Reading a nanobody interface on a crystallin domain protein

The surface this nanobody covers combines a short helix bearing two phenylalanines, an acidic loop, and a strand on which an arginine sits beside a tryptophan. It belongs to a beta/gamma crystallin 'Greek key' domain-containing protein from Hyphomicrobiales.

Target sequence: MSGFGKIALSIGFCLSAGVALAQSASPYDMTYALREGKPTPLYADMSEKAARKSTIPGDAKGIVLRWCRDEIPFGSWQFGSRKAQLALLDARWCEISYNGAVGNVPGKVLTPQ

Starting nanobody: QVQLVESGGGLVQPGGSLRLSCAASGFTYDNYWSNWVRQPPGKGLEWVSDINDLTGKITYADSVEGRFTIIRDNDKKMVYLQMTSLKTEDTAVYYCARGRIRTRDDKGPGSKAYEGQGTQVTVSS

Structure prediction before any mutation:
């Protein structure tokens, strides 16, 4: 009965005393929308000077975060407020997936759903 | 099997110091963020500090910066939290947790965090 500290139960795991009621999923297990609802370029590299691969529609939902340059600290995200999560995104460039297209956006354009 | 075991908690007076330890075992990879989080009595989890086990990059919550130091020893699979200038507000169960680092080339399975059973820190006159 002891072997505990597992978080992955039916609810993303963990019946340890520190149950995840107050914590978010990993940044990579959430979906995202565009923060300001505006069409947003999907870049070939993590720079606004990079070639544009396509445009994400302003009303996009279900954007998946693949990774970010200067990687998101996991604990700060998982146990942080929404404000803290947005600040972590603001500081970064991220590779995302949307409708089968993979490319890069500034993290400041994203918001968790 | 993955395990995290916290130790080093106890009773201490305000202004005192404690060093918490987190022993990790059963991990297949060494590419993790290691974290300290705490749960004050009757409250939710509150993030304290992170360290990237690979690069050593560190961050702290504002409420502990300057008083707490996170330390890693990758060879011994240990992470520590050196606490000084303790306040009654620091009273909590402290947990260590680990989450997989994710990069362009290593998007490893799952994004699940692992956490131990906790160690109680009580700061009281």
């Amino acid at each position: 009965m002891s072997g505990f500290g597992k978080i992955a139960l039916s609810i993303g795991f963990c019946l340890s005393a520190g149950v995840a009621l107050a914590q978010s999923a990993s940044p990579y297990d959430m979906t995202y929308a565009l923060r300001e609802g505006k069409p947003t370029p999907l870049y070939a590299d993590m720079s606004e000077k990079a070639a544009r691969k396509s445009t994400i529609p302003g009303d996009a939902k279900g954007i998946v975060l693949r990774w970010c340059r200067d990687e998101i600290p996991f604990g700060s995200w998982q146990f942080g407020s929404r404000k803290a999560q947005l600040a972590l995104l603001d500081a970064r460039w991220c590779e995302i997936s949307y409708n089968g297209a993979v490319g890069n956006v500034p993290g400041k354009v994203l918001t968790p759903q | 099997q993955v395990q995290l075991v916290e130790s080093g908690g106890g009773l201490v007076q305000p202004g005192g110091s404690l060093r918490l330890s987190c022993a990790a075992s059963g991990f297949t990879y060494d590419n993790y963020w290691s974290n300290w989080v705490r749960q004050p009595p009757g409250k939710g989890l509150e993030w304290v500090s992170d360290i990237n086990d690979l690069t050593g990059k560190i961050t702290y919550a504002d409420s502990v910066e300057g008083r707490f130091t996170i330390i890693r020893d990758n060879d011994k699979k240990m992470v520590y939290l050196q606490m000084t200038s303790l306040k009654t507000e620091d009273t909590a169960v402290y947990y260590c947790a680990r989450g997989r680092i994710r990069t362009r080339d290593d998007k490893g399975p799952g994004s699940k965090a692992y956490e131990g059973q906790g160690t109680q820190v009580t700061v009281s006159s």

All structures and binding effects here come from computation, not measurement. Residues are numbered sequentially along each chain, without an antibody numbering scheme.

At the start, the binder's framework and its first two complementarity-determining regions (CDR1 and CDR2) cover the target from Asp70 to Phe79, while its long CDR3 reaches target Tyr28, Arg66, Trp67 and Glu71. Each design makes one replacement in the parent, meaning the best binder so far.

Problem: What does K107P, in CDR3, do to the starting design?

Solution: Computed binding goes up. Lys107 lies against target Arg66 and Trp67, putting two positive charges close together. Proline keeps the Arg66 contact without the charge. The binder shifts, its Gly108 gains a backbone hydrogen bond with target Arg66, and its Pro109 meets target Val64. Less repulsion and a stiffer loop may both contribute. This design becomes the parent.

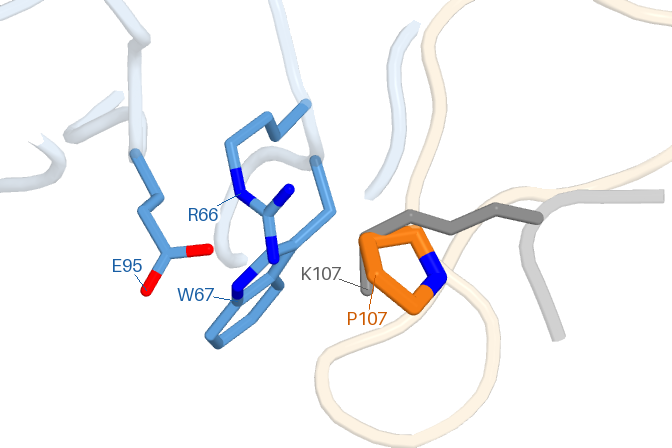
K107P with target Arg66, Trp67 and Glu95, showing the old side chain in gray, the new in orange and target residues in blue. In every panel, a dashed line is a polar contact in that particular model; the text follows the consensus of the predictions, so the two can differ.

Problem: How does reversing a CDR3 charge with R102E turn out?

Solution: It is strongly disfavored by the calculation. Arg102 rests against target Tyr28 and Trp67, and its backbone hydrogen-bonds to target Glu71. With glutamate, the binder cannot be placed reliably, so repulsion from Glu71 is only a plausible explanation.

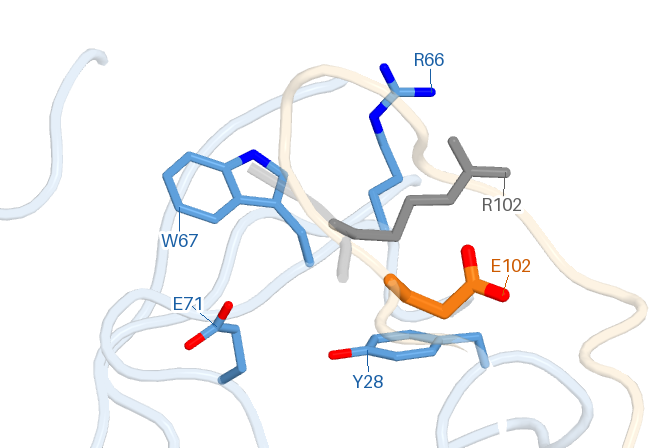
R102E with target Tyr28, Arg66, Trp67 and Glu71.

Problem: What follows when W33F puts a smaller ring in CDR1?

Solution: Predicted binding is essentially unchanged, and the parent stays. Both rings contact target Glu71, Ile72, Pro73 and Phe74, but phenylalanine cannot make tryptophan's hydrogen bond to the Ile72 backbone. That bond appears dispensable.

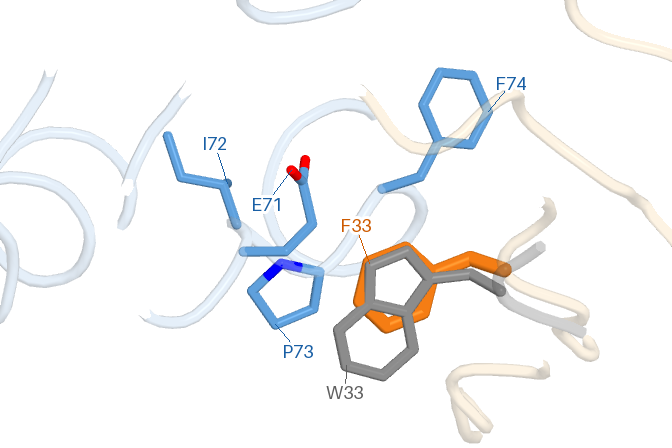
W33F beside target Glu71, Ile72, Pro73 and Phe74.

Problem: G108Q gives a CDR3 glycine a side chain. What is the effect?

Solution: Computed binding goes down. Gly108 forms a backbone hydrogen bond with target Arg66, which glutamine only grazes. Binder Pro109 also leaves target Val64, and binder Gly110 and Ser111 lose contacts with target Tyr28. A new salt bridge from binder Arg104 to target Asp45 does not compensate. Glycine probably permits a backbone shape that other residues resist.

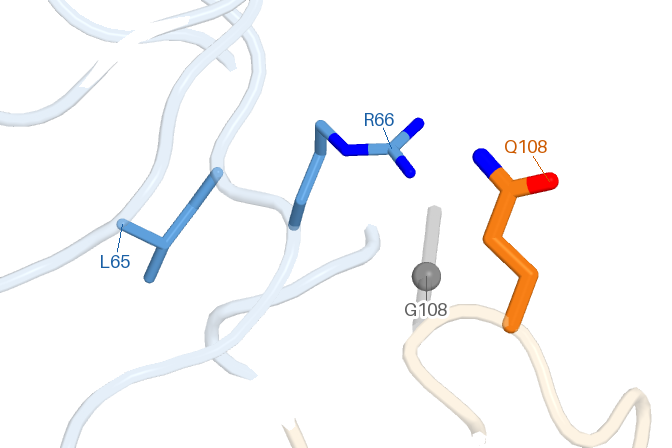
G108Q with target Leu65 and Arg66.

Problem: How does a more polar CDR1 ring, W33H, compare with the parent?

Solution: The calculation rates them about equally, so Trp33 remains. Histidine keeps the hydrogen bond to target Ile72 and adds one to target Glu71, but covers only Glu71 and Phe74 of the four residues under tryptophan. Binder Asp50 also loses two bonds to the target backbone. The gains and losses may cancel.

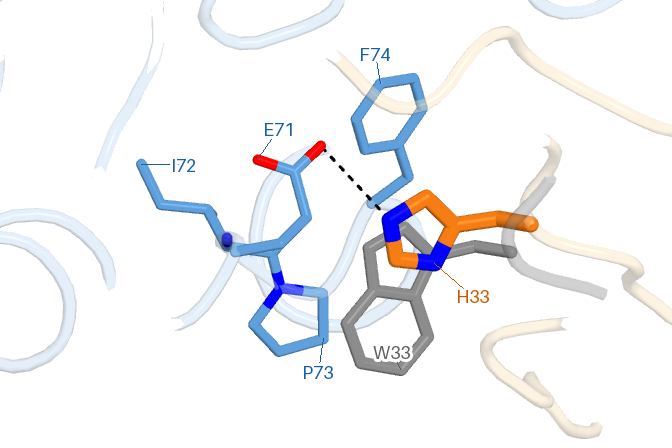
W33H beside target Glu71, Ile72, Pro73 and Phe74.

Problem: What happens when R102Y brings an aromatic ring into CDR3?

Solution: Computed binding holds roughly steady, and the replacement is not kept. Tyrosine lies against target Tyr28 and Glu71, giving up the target Trp67 contact and the backbone bond to Glu71. Meanwhile, binder Gly110 and Ser111 gain hydrogen bonds to target Asp29. Position 102 does not seem to require a positive charge.

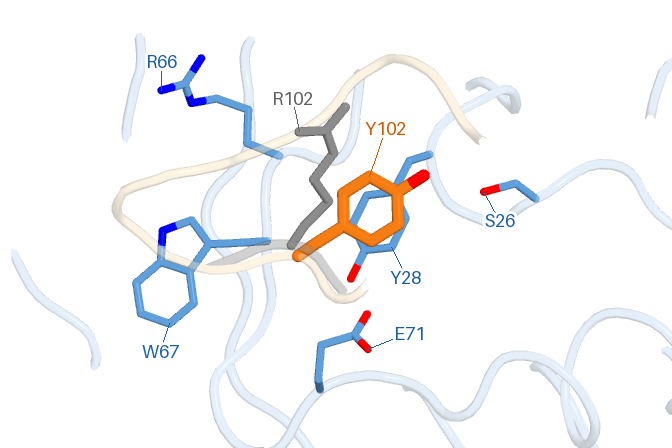
R102Y with target Ser26, Tyr28, Arg66, Trp67 and Glu71.

Problem: T103V exchanges a hydroxyl for a methyl group in CDR3. Does it matter?

Solution: Predicted binding is reduced. Both residues merely brush target Trp67, so direct contact does not explain the result. Farther along, binder Gly108, Pro109 and Gly110 lose contacts with target Arg66, Val64 and Tyr28, respectively. Threonine may help shape the loop.

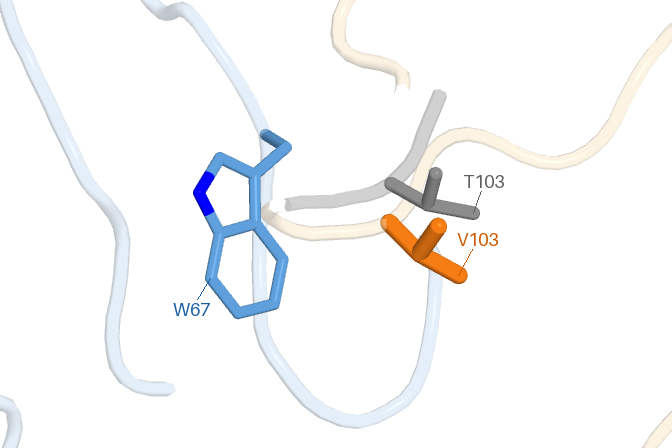
T103V near target Trp67.

Problem: How does the larger replacement T103L fare at the same position?

Solution: The calculation disfavors it. Leucine makes no lasting target contact, and binder Pro107, Gly108 and Pro109 lose their hold on target Arg66 and Val64. Both nonpolar replacements disturb the same stretch, suggesting a structural role for threonine's hydroxyl.

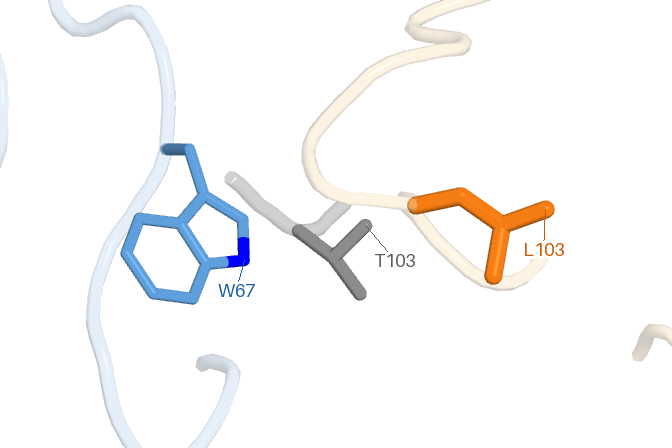
T103L near target Trp67.

Problem: What comes of making a charged CDR3 position nonpolar with R104L?

Solution: Computed binding drops sharply. Arg104 lies against target Trp67, whereas the leucine design yields no dependable model of the complex. Arginine's flat, charged end can interact favorably with an aromatic ring, and leucine may be unable to substitute for it.

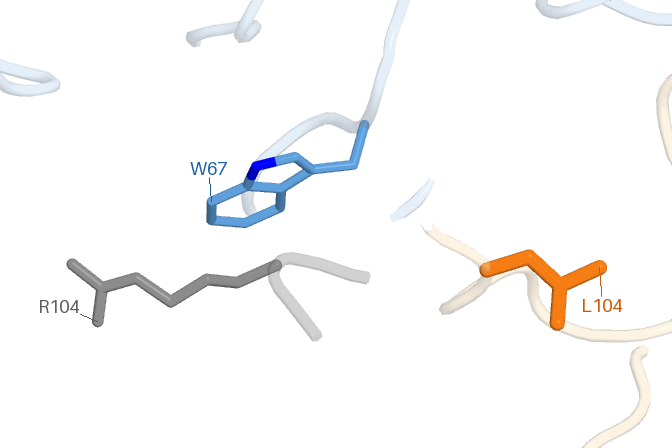
R104L laid onto the parent's pose, with target Trp67.

Problem: Where does G108D, adding an acid to CDR3, leave the design?

Solution: Predicted binding is greatly reduced. Glycine's backbone bond with target Arg66 disappears, and aspartate finds no stable partner despite its opposite charge. As with glutamine, neighboring contacts with target Val64 and Tyr28 are lost. Backbone geometry apparently matters more here than a possible charge pair.

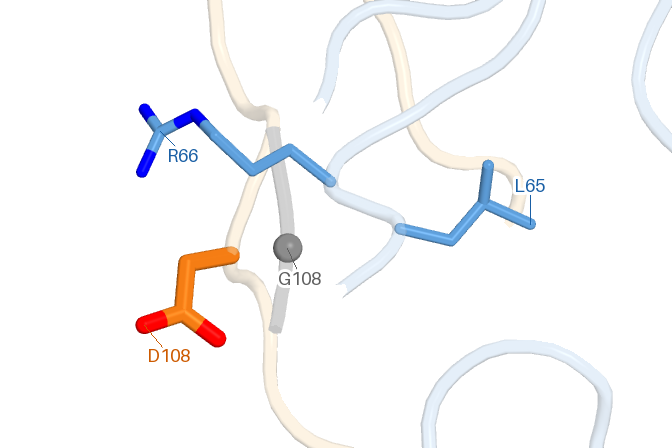
G108D with target Leu65 and Arg66.

Problem: At the edge of CDR2, what does D50H do?

Solution: The calculation shows no clear preference, and Asp50 stays. Aspartate hydrogen-bonds to target Gly75 and Ser76. Histidine keeps the contact with target Pro73 but bonds to target Glu71 instead, as binder Asn52 now does too, while binder Trp33 loses some contacts. One polar network seems to stand in for another.

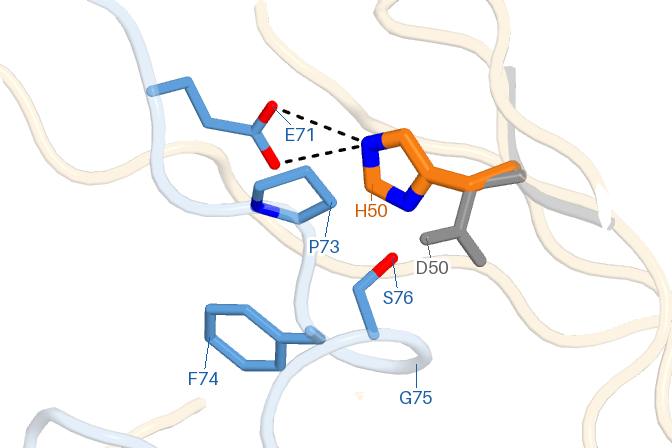
D50H with target Glu71, Pro73, Phe74, Gly75 and Ser76.

Problem: R102V puts a short, branched side chain in CDR3. What is the result?

Solution: Predicted binding is improved. Valine preserves arginine's contacts with target Tyr28 and Trp67 and the backbone bond to target Glu71. As the binder shifts, its Trp33 gains a hydrogen bond to Glu71, and its Gly110 trades a bond with Tyr28 for one with target Asp29. A compact nonpolar group may suit these aromatic neighbors better than arginine, glutamate or tyrosine does. R102V joins K107P in the parent.

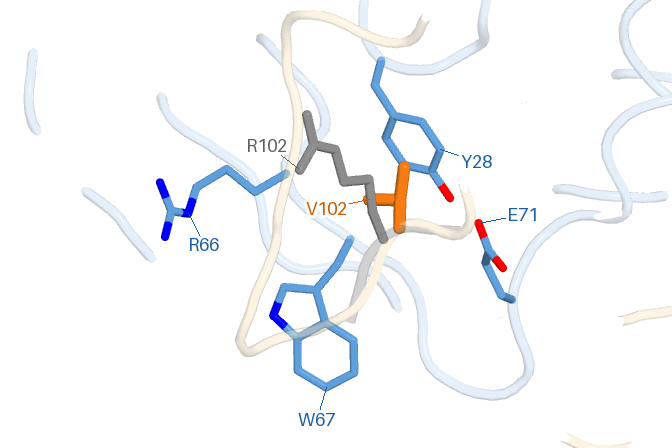
R102V with target Tyr28, Arg66, Trp67 and Glu71.

Problem: How does this parent respond to R104Y, an aromatic replacement in CDR3?

Solution: Its computed binding goes down. Tyrosine contacts target Trp67 just as arginine does, but the binder moves, and its Trp33 loses packing against target Ile72 while other contacts form. These changes give no clear cause, though the leucine and tyrosine results both fit a preference for a cation beside Trp67.

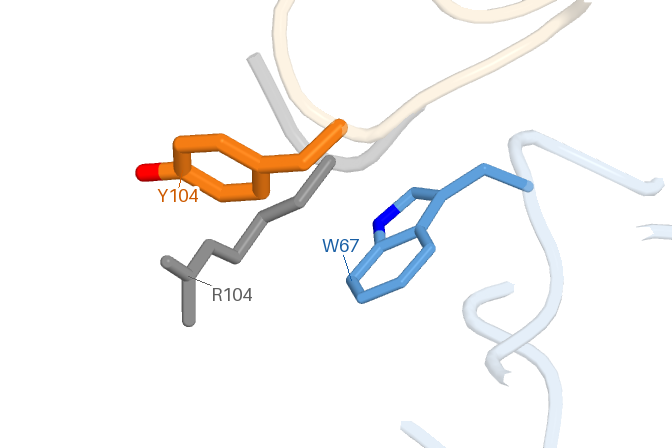
R104Y beside target Trp67.

Problem: What does I101R, adding a positive charge to CDR3, bring?

Solution: This design is favored by the calculation. Ile101 hardly reaches target Glu71, whereas arginine forms a salt bridge with it. Binder Asn52 and Thr103 also engage Glu71, although binder Val102 loses its backbone bond there. Charge pairing is the likely benefit, and I101R is carried into the parent.

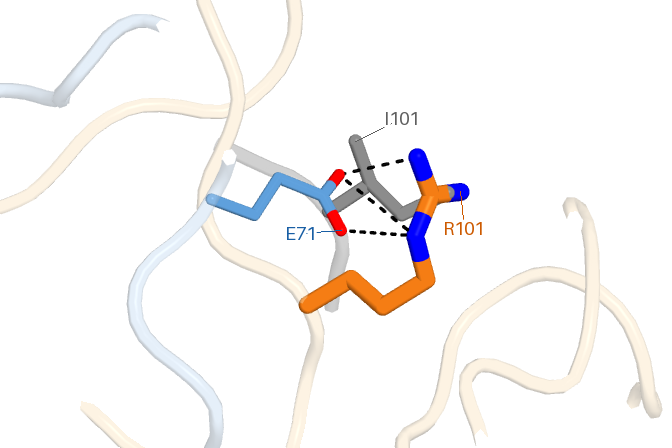
I101R beside target Glu71.

Problem: What if R101Y places a ring at that position?

Solution: Computed binding falls steeply. Tyrosine touches target Glu71 but cannot form the salt bridge, and binder Asn52 loses its hydrogen bond to the same residue. Together with isoleucine, this suggests that the position benefits from charge more than bulk.

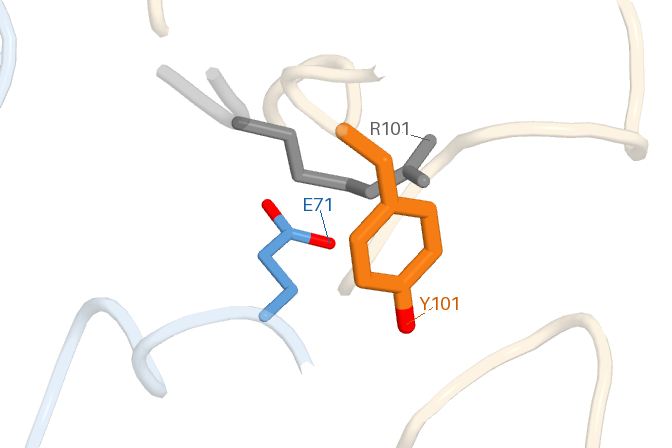
R101Y beside target Glu71.

Problem: How does exchanging a CDR3 proline through P109I affect the design?

Solution: The calculation heavily disfavors it. Pro109 only skims target Tyr28, Asp29 and Val64, and isoleucine holds no steady contact. Binder Thr103 separates from target Glu71, and binder Pro107 from target Trp67. Proline's restricted backbone probably helps position its neighbors.

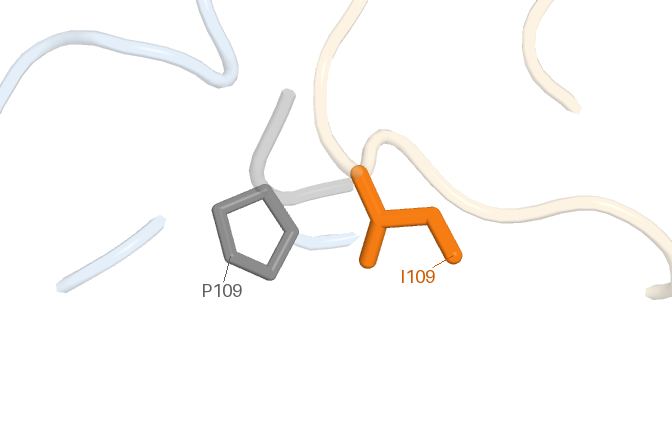
P109I, with the parent laid onto the new design's pose.

Problem: At the base of CDR3, what is the effect of R98W?

Solution: Predicted binding is much reduced. Arg98 lightly touches target Phe74, while tryptophan has no persistent target partner. In the shifted complex, binder Trp33 loses packing against target Ile72, and binder Asp50 against target Pro73 and Gly75. The effect looks indirect, perhaps because the bulky ring disturbs the loop's base.

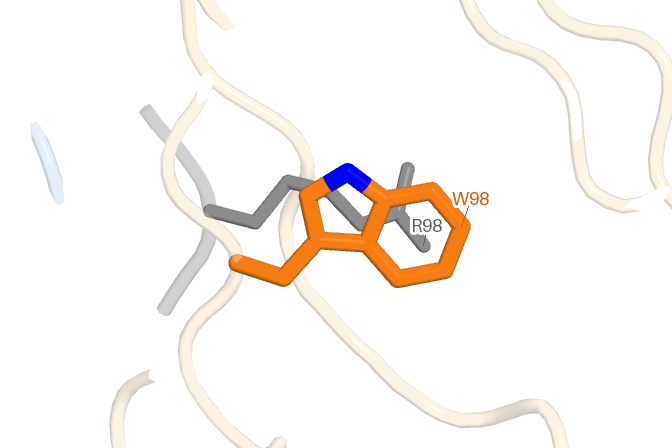
A close-up of R98W in the binder.

The best design combines K107P, R102V and I101R. Its predicted binding is far better than that of the starting nanobody, and its interface is modelled with confidence.

Final sequence: QVQLVESGGGLVQPGGSLRLSCAASGFTYDNYWSNWVRQPPGKGLEWVSDINDLTGKITYADSVEGRFTIIRDNDKKMVYLQMTSLKTEDTAVYYCARGRRVTRDDPGPGSKAYEGQGTQVTVSS

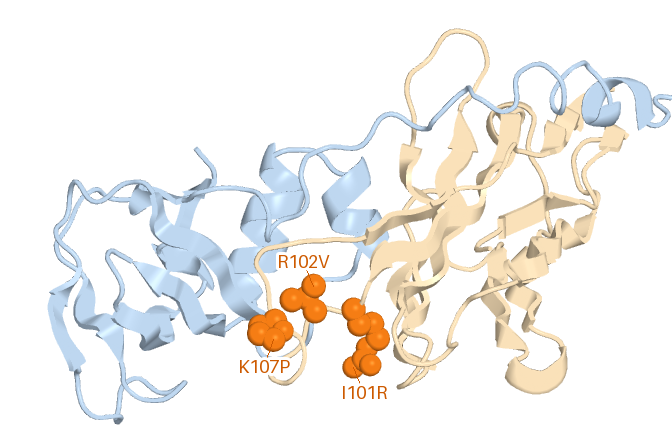
The final complex, with the target in pale blue, the binder in pale orange and side chains that differ from the start as orange spheres.

Around the target's helix, the predictions favor a largely nonpolar binder face. Binder Val37, Leu45 and Trp47 surround target Phe79, and binder Ala113 meets target Phe74, though none of these is varied. Binder position 33 accepts tryptophan, phenylalanine or histidine against target Glu71 and Phe74, and position 50 accepts aspartate or histidine as a hydrogen-bonding partner.

At the acidic loop, they favor positive charge: binder Arg101 pairs with target Glu71, alongside the untested pair of binder Lys57 and target Asp70. Near the strand, they favor a compact nonpolar residue at binder position 102 against target Tyr28 and Trp67, arginine at 104 beside Trp67, and an uncharged proline at 107 beside target Arg66.

The predictions also favor keeping binder Arg98, Thr103, Gly108 and Pro109, which seem to shape CDR3 while making little or no side-chain contact with the target. The binder choices to avoid are an acid at 102, lysine at 107, a side chain at 108, and the loss of arginine at 101 or 104.